# A nanobody against a Planctomycetota STAS domain-containing protein

The starting design is a nanobody that sits against a helix and a neighbouring strand of its target, a STAS domain-containing protein from Planctomycetota. All structures and effects on binding here are computed predictions, not measurements.

Target: MPLNTWSDDILIAELSDEPMFSEDMDGLLQRLEESVKSEESIPNIIVDLKSVATVNSSNLGALLKLRTTLGQNDRRILICSVSDGVWTALLATGLDRVFAFSEDVTTALAMLQLEG

Starting design: QVQLVESGGGLVQAGGSLRLSCAASGRTSSIQKTGWFRQAQGKEREFVATISSSSGSTYYTNSVKGRFTISRDDATNTVYLQMNSLKPEDTAIYYCAAIARIPRGGGPGPYYSAYWGQGTQVTVSS

Predicted starting complex, target first:
């Protein structure tokens, strides 16, 4: 799974189209649930969709579960590099109002750093 | 969109002071936070200071606390970085960055973009 630990506090998850999307999200969610259970530190997460052309309802459900887990631990999720096709799916489901988005990873990093 | 123009960089002796300015134009009401980053030769860009557009709250990286002050002038849409007691280690290109909330078409959800100035060189001689 292409995870990039940018700092102790920020993890960048680079997702891809199926089948890797589901595999990578399952792995990430399992890792986070284990960290919560073990009372380990939880990073803020940037989800980079640069290599994702399409999403299905299961993919969106996984992102929502990630958001819930992070929110319960006072952590942030930011979604970035969203293609027009994926954006259309987010609009159709109303999830554009649920998540915070940024243009790219650099913007998301700056956002988290500037939030202090 | 938002445009940022930095000014105020230059050469200064250790112990001296400089004041950097970051003038914002365009959709400035969309700006949520403005800050300064710096990049020394051979190093990664690092956070220096930030100020919130809504609360005015400030935050600084440890190496500049007590020496640098970030402030803003809402009337001119300008953010300042007052740099006192400068050290050779402060030598870097300083970048102004602003985070703006500008909706992506088709929905009102929170969509953020970063805008960067081109940078201004600060050189502190020993």
């Amino acid at each position: 799974m292409p995870l990039n630990t940018w700092s102790d506090d920020i993890l960048i998850a680079e997702l891809s189209d199926e089948p890797m999307f589901s595999e990578d999200m399952d792995g990430l969610l399992q890792r986070l649930e284990e960290s919560v259970k073990s009372e380990e530190s939880i990073p803020n997460i940037i989800v980079d969709l640069k290599s994702v052309a399409t999403v299905n309802s299961s993919n969106l459900g996984a992102l929502l579960k990630l958001r819930t887990t992070l929110g319960q631990n006072d952590r942030r999720i930011l979604i970035c590099s969203v293609s027009d096709g994926v954006w259309t799916a987010l609009l159709a489901t109303g999830l554009d109002r649920v998540f915070a988005f940024s243009e790219d990873v650099t913007t998301a990093l700056a956002m988290l750093q500037l939030e202090g | 969109q938002v445009q940022l123009v930095e000014s105020g960089g230059g050469l200064v002796q250790a112990g001296g002071s400089l004041r950097l300015s970051c003038a914002a134009s365009g959709r400035t009401s969309s700006i949520q936070k403005t800050g300064w980053f710096r990049q020394a030769q051979g190093k990664e860009r690092e956070f220096v200071a930030t100020i919130s557009s809504s609360s005015g709250s400030t935050y600084y990286t440890n190496s500049v606390k007590g020496r640098f002050t970030i402030s803003r002038d809402d009337a001119t849409n300008t953010v300042y970085l007052q740099m006192n007691s400068l050290k050779p280690e402060d030598t870097a290109i300083y970048y102004c960055a602003a985070i703006a909330r500008i909706p992506r078409g088709g929905g009102p959800g929170p969509y953020y973009s970063a805008y960067w100035g081109q940078g201004t060189q600060v050189t502190v001689s020993s």

Numbering is sequential along each chain, with no antibody scheme. Residues belong to the binder unless marked as the target's.

K33, F37, F47, T50 and I99 surround L114 in the target's last helix. In CDR3, P110 and Y112 form backbone hydrogen bonds with target F101 and E103, along the strand and just past it. R104, G105 and Y111 meet target W87.

## Around the target's last helix and its neighbouring strand

Does T50S leave binding affinity intact? Predicted affinity actually rises sharply. At this CDR2 position, threonine and serine both rest against target L114 and hydrogen-bond to its backbone. Losing a methyl group may ease a tight fit, but the unchanged contacts do not explain so large a gain. This variant becomes the working design, the baseline for further trials.

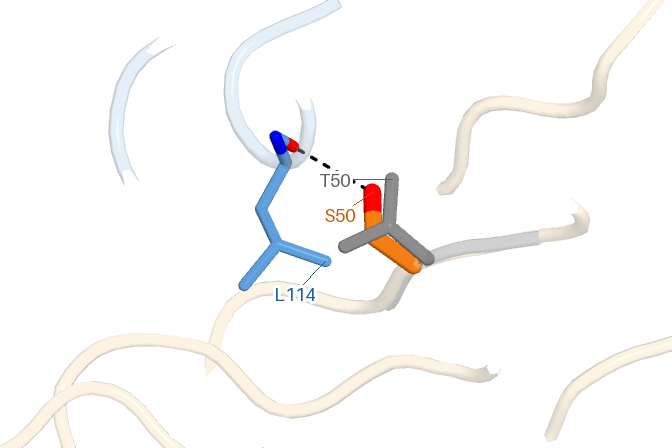
T50S beside target L114, with the old side chain gray, the new one orange and the target blue. These views use one predicted model apiece and draw its polar contacts as dashes; a bond that most other predictions lack is treated as absent in the text.

How does K33L+S113D affect complex formation? It is predicted to be favoured, and both changes join the working design. In CDR1, leucine keeps lysine's contacts with target L114 and E115, and may better suit the nonpolar L114. In CDR3, serine only grazed the target, whereas aspartate hydrogen-bonds to target T107, though it lies against the like-charged target E103. Framework W116 also gains contact with target A110. Neither change can be credited alone.

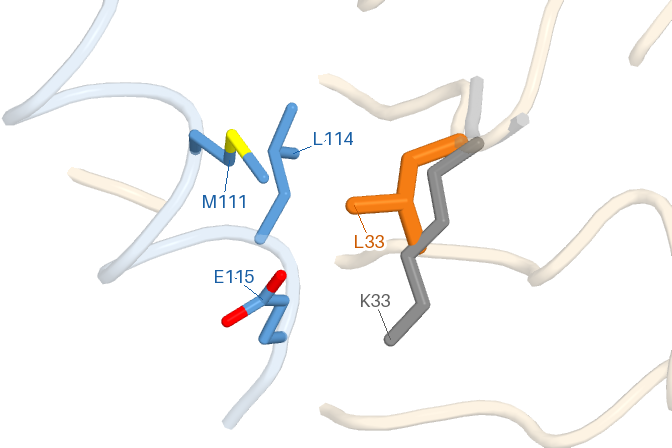
K33L with target M111, L114 and E115.

Is the binder improved by Y111W+D113T? It appears not; predicted binding worsens, so neither is kept. Tryptophan retains tyrosine's contacts with target W87, F101 and E103 and adds target V82 and S102, but loses the hydrogen bond to that glutamate. Threonine gives up the bond to target T107. Broader contact may not repay the lost polar interactions.

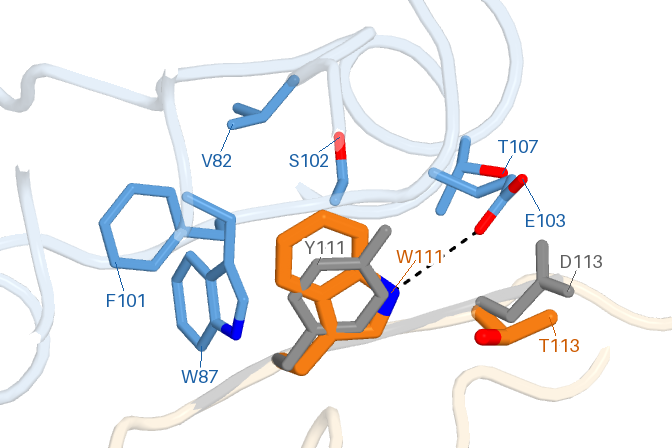
Y111W+D113T with target W87, F101, E103 and T107.

Does affinity survive S50G? Yes, predicted affinity is about the same. Glycine loses serine's hydrogen bond and most of its contact with target L114, and W116 leaves target A110. A new bond from Y59 to the backbone of target E115 may compensate. The working design keeps serine.

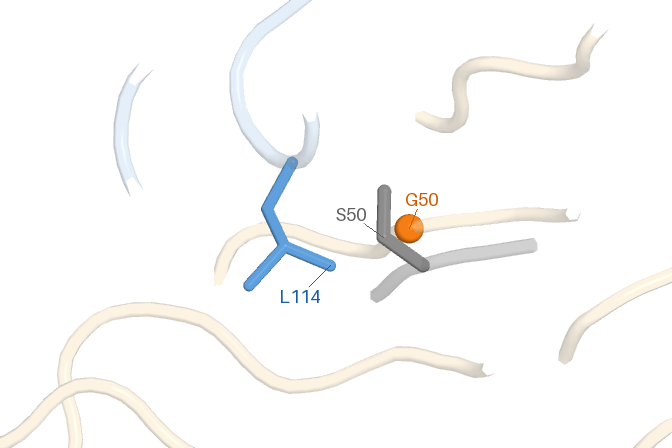
S50G beside target L114.

What does I99N do to complex formation? It is predicted to be strongly disfavoured, and isoleucine stays. This CDR3 residue lies on a nonpolar patch formed by target A110, M111 and L114. The variant cannot be placed reliably, but a polar amide is probably a poor match for that surface.

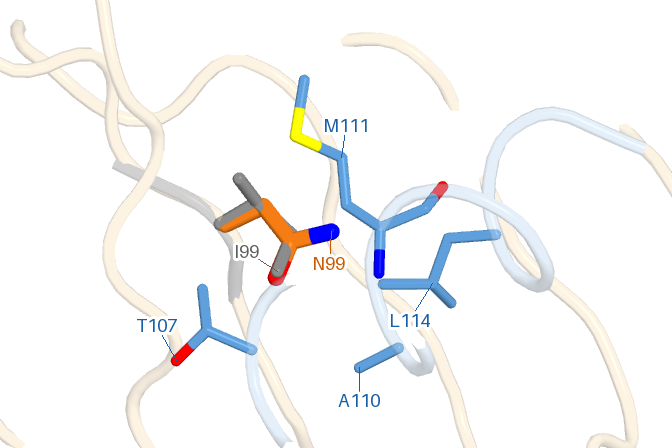
I99N laid onto the earlier design's pose, near target A110, M111 and L114.

## The CDR3 loop and the CDR2 edge

Does G107F+Y111I make a better binder? It appears not; predicted binding is far worse, and both are discarded. G107 only brushed target L91 and D96, while Y111 lay against target W87 and F101 and bonded to target E103. With no dependable pose, crowding at 107 and loss of the ring at 111 both remain possible causes.

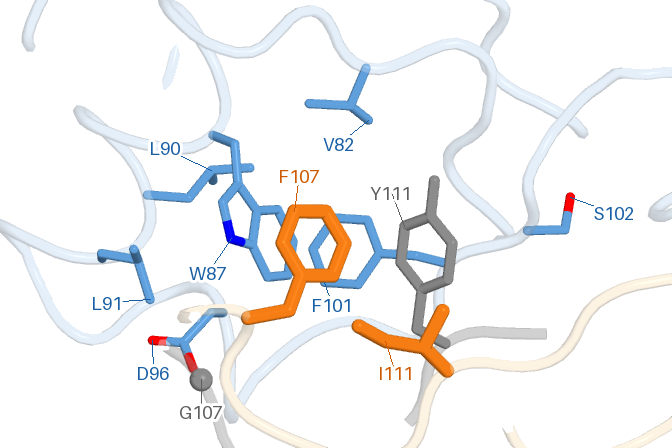
G107F+Y111I laid onto the earlier design's pose, near target W87, L91, D96 and F101.

Does S52R+P108H leave affinity unchanged? No, predicted affinity increases. In CDR2, S52 had no steady partner, whereas the long, positive arginine forms a salt bridge with target E115. In CDR3, histidine keeps proline's contact with target R97 and adds a backbone hydrogen bond to target D96, plausibly because it has the backbone NH that proline lacks. Either change could be responsible, and both enter the working design.

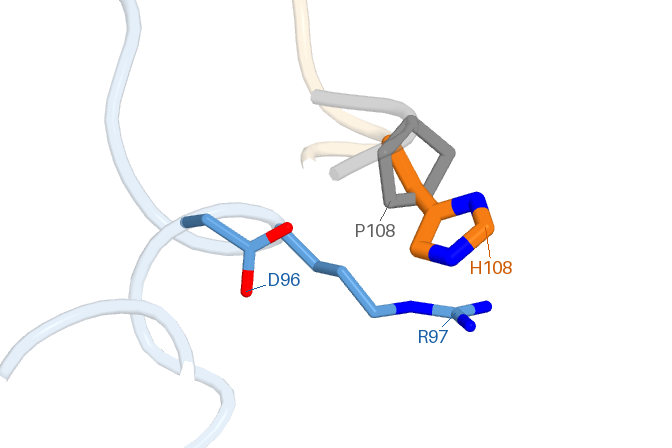
P108H with target D96 and R97.

How does complex formation respond to S50N+R104Y? It is predicted to be strongly disfavoured, so the pair is dropped. R104 bonded to the backbone of target V82 and S83, formed a salt bridge with target D84 and leaned on target W87. Tyrosine cannot supply that charge, and asparagine may crowd serine's place beside target L114. No trustworthy pose emerges to check either idea.

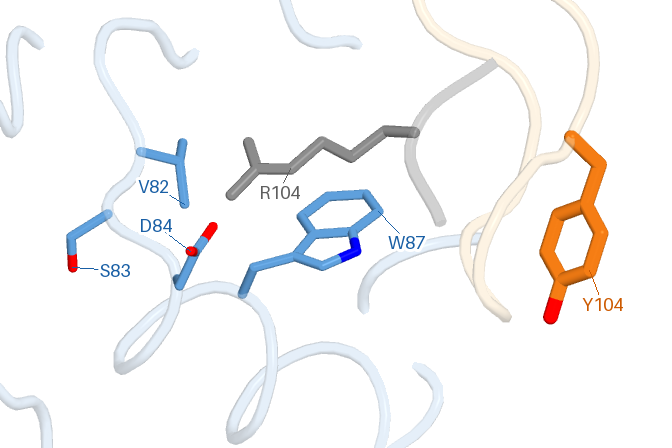
R104Y laid onto the earlier design's pose, near target V82, S83, D84 and W87.

Is the binder improved by S50N+G105R? It appears not; modelled binding is far worse, and neither is kept. R105 preserves glycine's backbone bond to target W87. N50 still bonds to target L114 but no longer nestles against it. Contacts from F37 to target A110 and F47 to target Q113 vanish, as does the R52 salt bridge, suggesting that added bulk unsettles the fit along the helix.

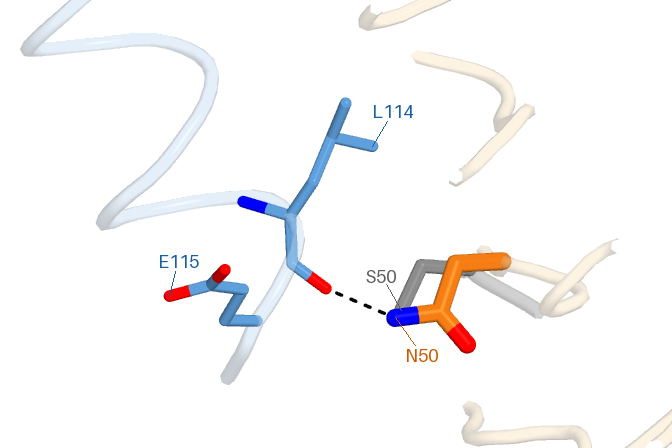
S50N with target L114 and E115.

Does H108K+D113N leave affinity intact? Yes, predicted affinity holds. Lysine keeps the backbone bond to target D96 and the contact with target R97. Asparagine keeps the bond to target T107 while removing a negative charge near target E103 and D104. The preserved bonds may explain the tie, and the working design stays as it is.

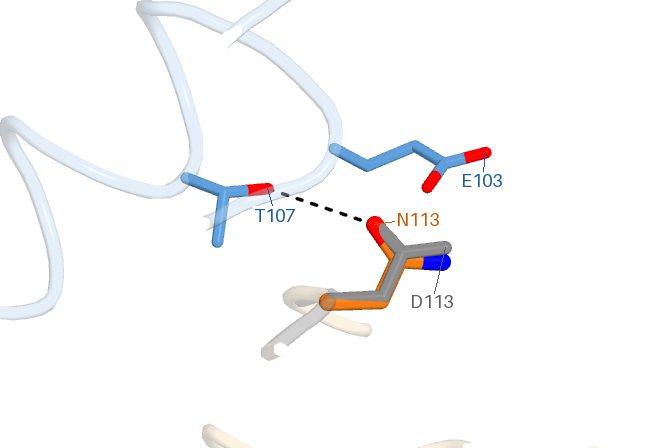
D113N with target E103 and T107.

What is the outcome of R104E+Y111T for complex formation? It is predicted to be strongly disfavoured, and both are set aside. Glutamate reverses the charge that paired with target D84, and threonine removes the ring that covered target W87 and F101. Either could be costly, though the variant's placement is too uncertain to show new contacts.

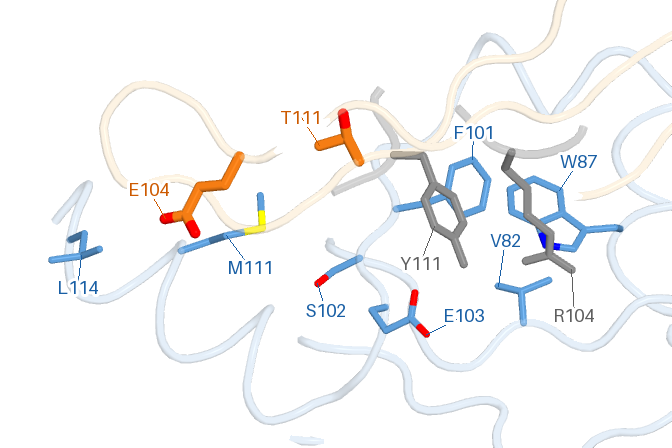
R104E+Y111T with target V82, W87, F101 and E103.

## Near target E103 and the chain's end

Does R101G+D113K improve the binder? It appears not; predicted binding hardly changes, and neither is adopted. CDR3 position 101 has no steady target contact before or after. K113 replaces aspartate's like-charge approach to target E103 with a salt bridge, but the bond to target T107 goes, as does the one from Y111 to target E103. These effects may cancel.

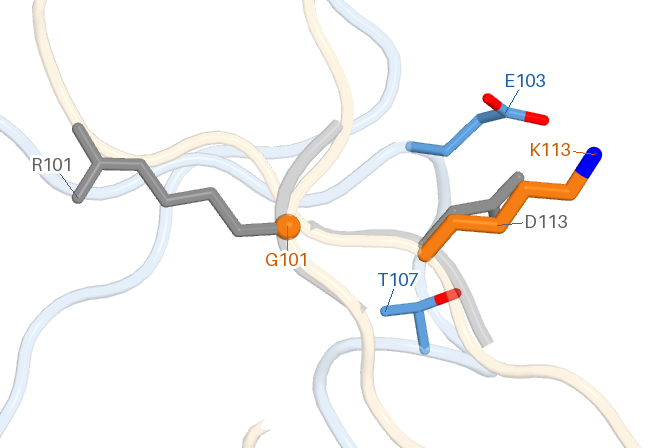
R101G+D113K with target E103 and T107.

Is affinity preserved with Y59F+Y111I? No, predicted affinity drops steeply, so both tyrosines stay. In CDR2, phenylalanine touches target G116 just as tyrosine did. I111 still meets target W87 and F101 but loses both contact and hydrogen bond with target E103, which I102 now touches. Position 111 looks the likelier cause, though this trial does not isolate it.

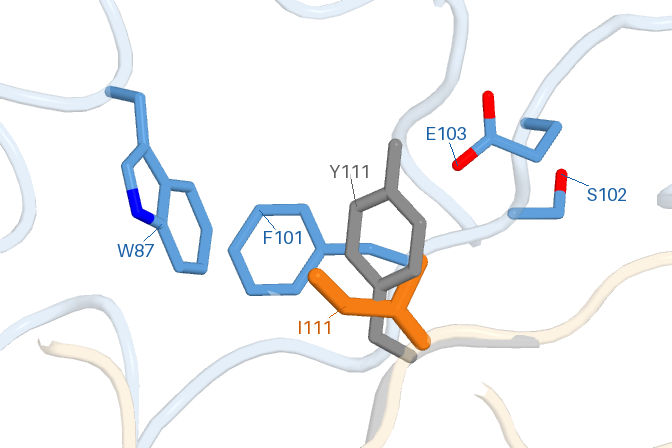
Y111I with target W87, F101, S102 and E103.

How does Y111W alone affect complex formation? It is predicted to be disfavoured, and tyrosine remains. Tryptophan again adds target V82 and S102, and this time keeps the bond to target E103. However, R104 loses its bond to target S83, and A114 its backbone bond to target T107. The larger ring may nudge the rest of the loop out of place.

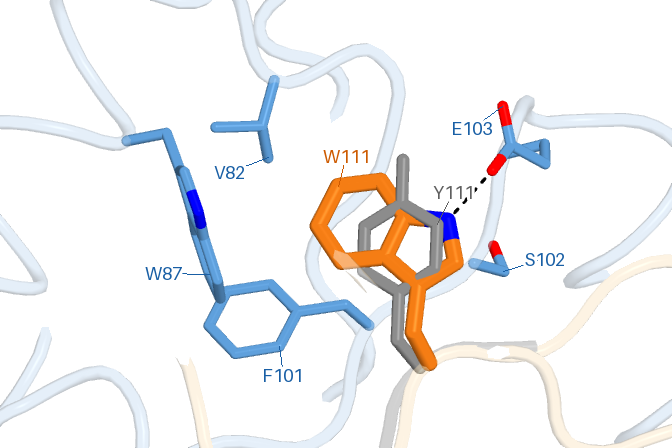
Y111W with target V82, W87, F101, S102 and E103.

Is the binder improved by Y59S? It appears not; predicted binding is much the same. Tyrosine rested on target G116, while serine only skims target L114 and G116. That contact at the chain's end seems to contribute little. The working design retains tyrosine.

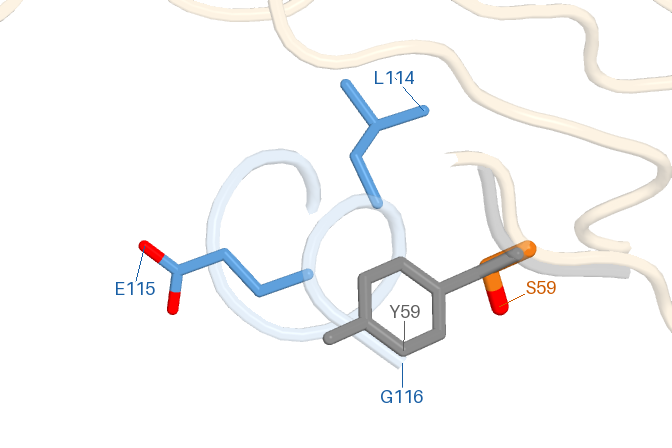
Y59S with target L114, E115 and G116.

## Across the helix face and the strand

Does I99P+G105M leave affinity intact? No, predicted affinity falls sharply, and neither is kept. Proline may disrupt the backbone and the fit that I99 had on target A110, M111 and L114. Methionine adds bulk where glycine's backbone bonded to target W87. Without a reliable pose, both explanations are tentative.

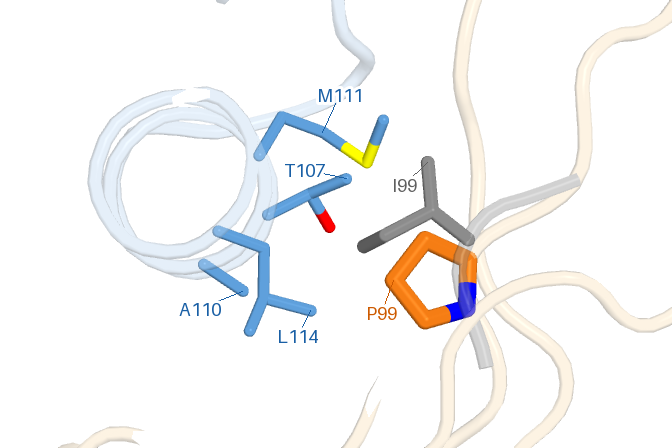
I99P laid onto the earlier design's pose, near target A110, M111 and L114.

What does S50Y+D113L do to complex formation? It is predicted to be strongly disfavoured, and the pair is rejected. Tyrosine may be too large for serine's spot beside target L114, and leucine's side chain cannot hydrogen-bond to target T107 as aspartate did. How the variant would sit is unresolved.

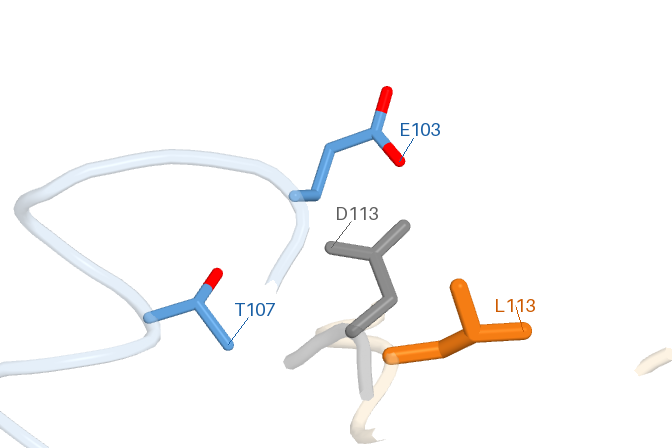
D113L laid onto the earlier design's pose, near target E103 and T107.

Does G106Y+P110G make a better binder? It appears not; predicted binding is far worse, so neither carries forward. Y106 lies against target W87 and L91, where glycine made little contact. G110 keeps the backbone bond to target F101 but loses proline's contact with target A100. G107 and H108 gain bonds to target D96, yet R104 loses its bonds to target V82 and S83 and its salt bridge with target D84. The loop seems to trade an important anchor for less useful contacts.

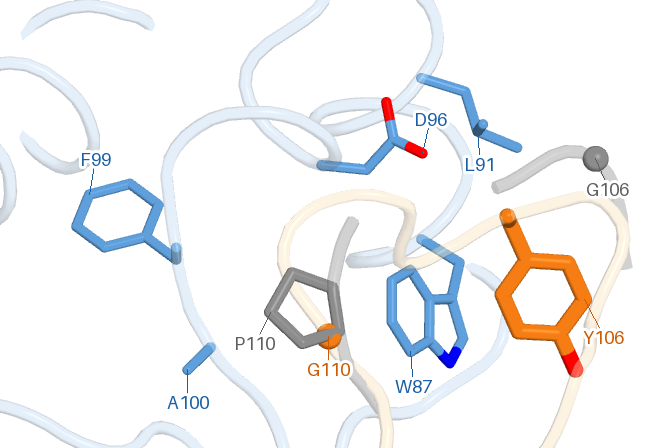
G106Y+P110G with target W87, L91, D96 and A100.

## The whole interface

The best design carries K33L+T50S+S52R+P108H+S113D. It is predicted to bind far better than the starting design, and its interface is modelled with confidence.

Final design: QVQLVESGGGLVQAGGSLRLSCAASGRTSSIQLTGWFRQAQGKEREFVASIRSSSGSTYYTNSVKGRFTISRDDATNTVYLQMNSLKPEDTAIYYCAAIARIPRGGGHGPYYDAYWGQGTQVTVSS

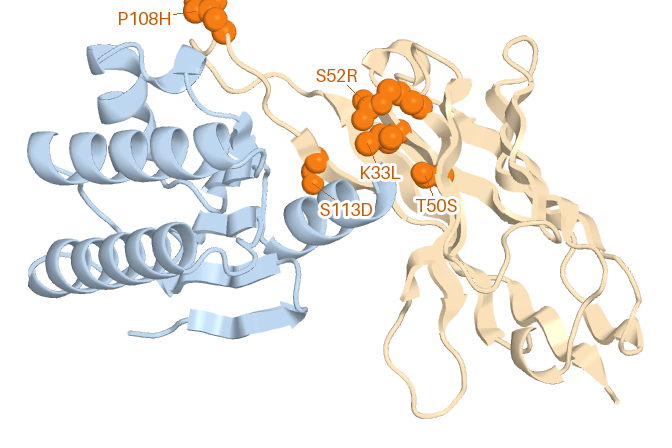
The final complex, with the target pale blue, the binder pale orange and side chains that differ from the start as orange spheres.

Around target L114, the predictions favour a nonpolar surround of L33, F37, F47 and I99, with a small residue at 50. Serine there gives the one large gain traced to a single change, and glycine does about as well. In CDR3, they favour keeping R104 beside target D84, Y111 against target W87, F101 and E103, and the backbone pairing of P110 and Y112. R52 facing target E115 and a backbone donor at 108 also appear suitable, though positions 33, 52, 104, 108 and 110 were changed only in pairs.

Positions 59 and 101 look tolerant, and 113 accommodates aspartate, asparagine or lysine in the combinations tried. The predictions argue against asparagine at 99 and tryptophan at 111. From paired changes, they also caution against bulk at 50, proline at 99, losing the positive charge at 104 or the ring at 111, and large replacements for glycines 105 to 107.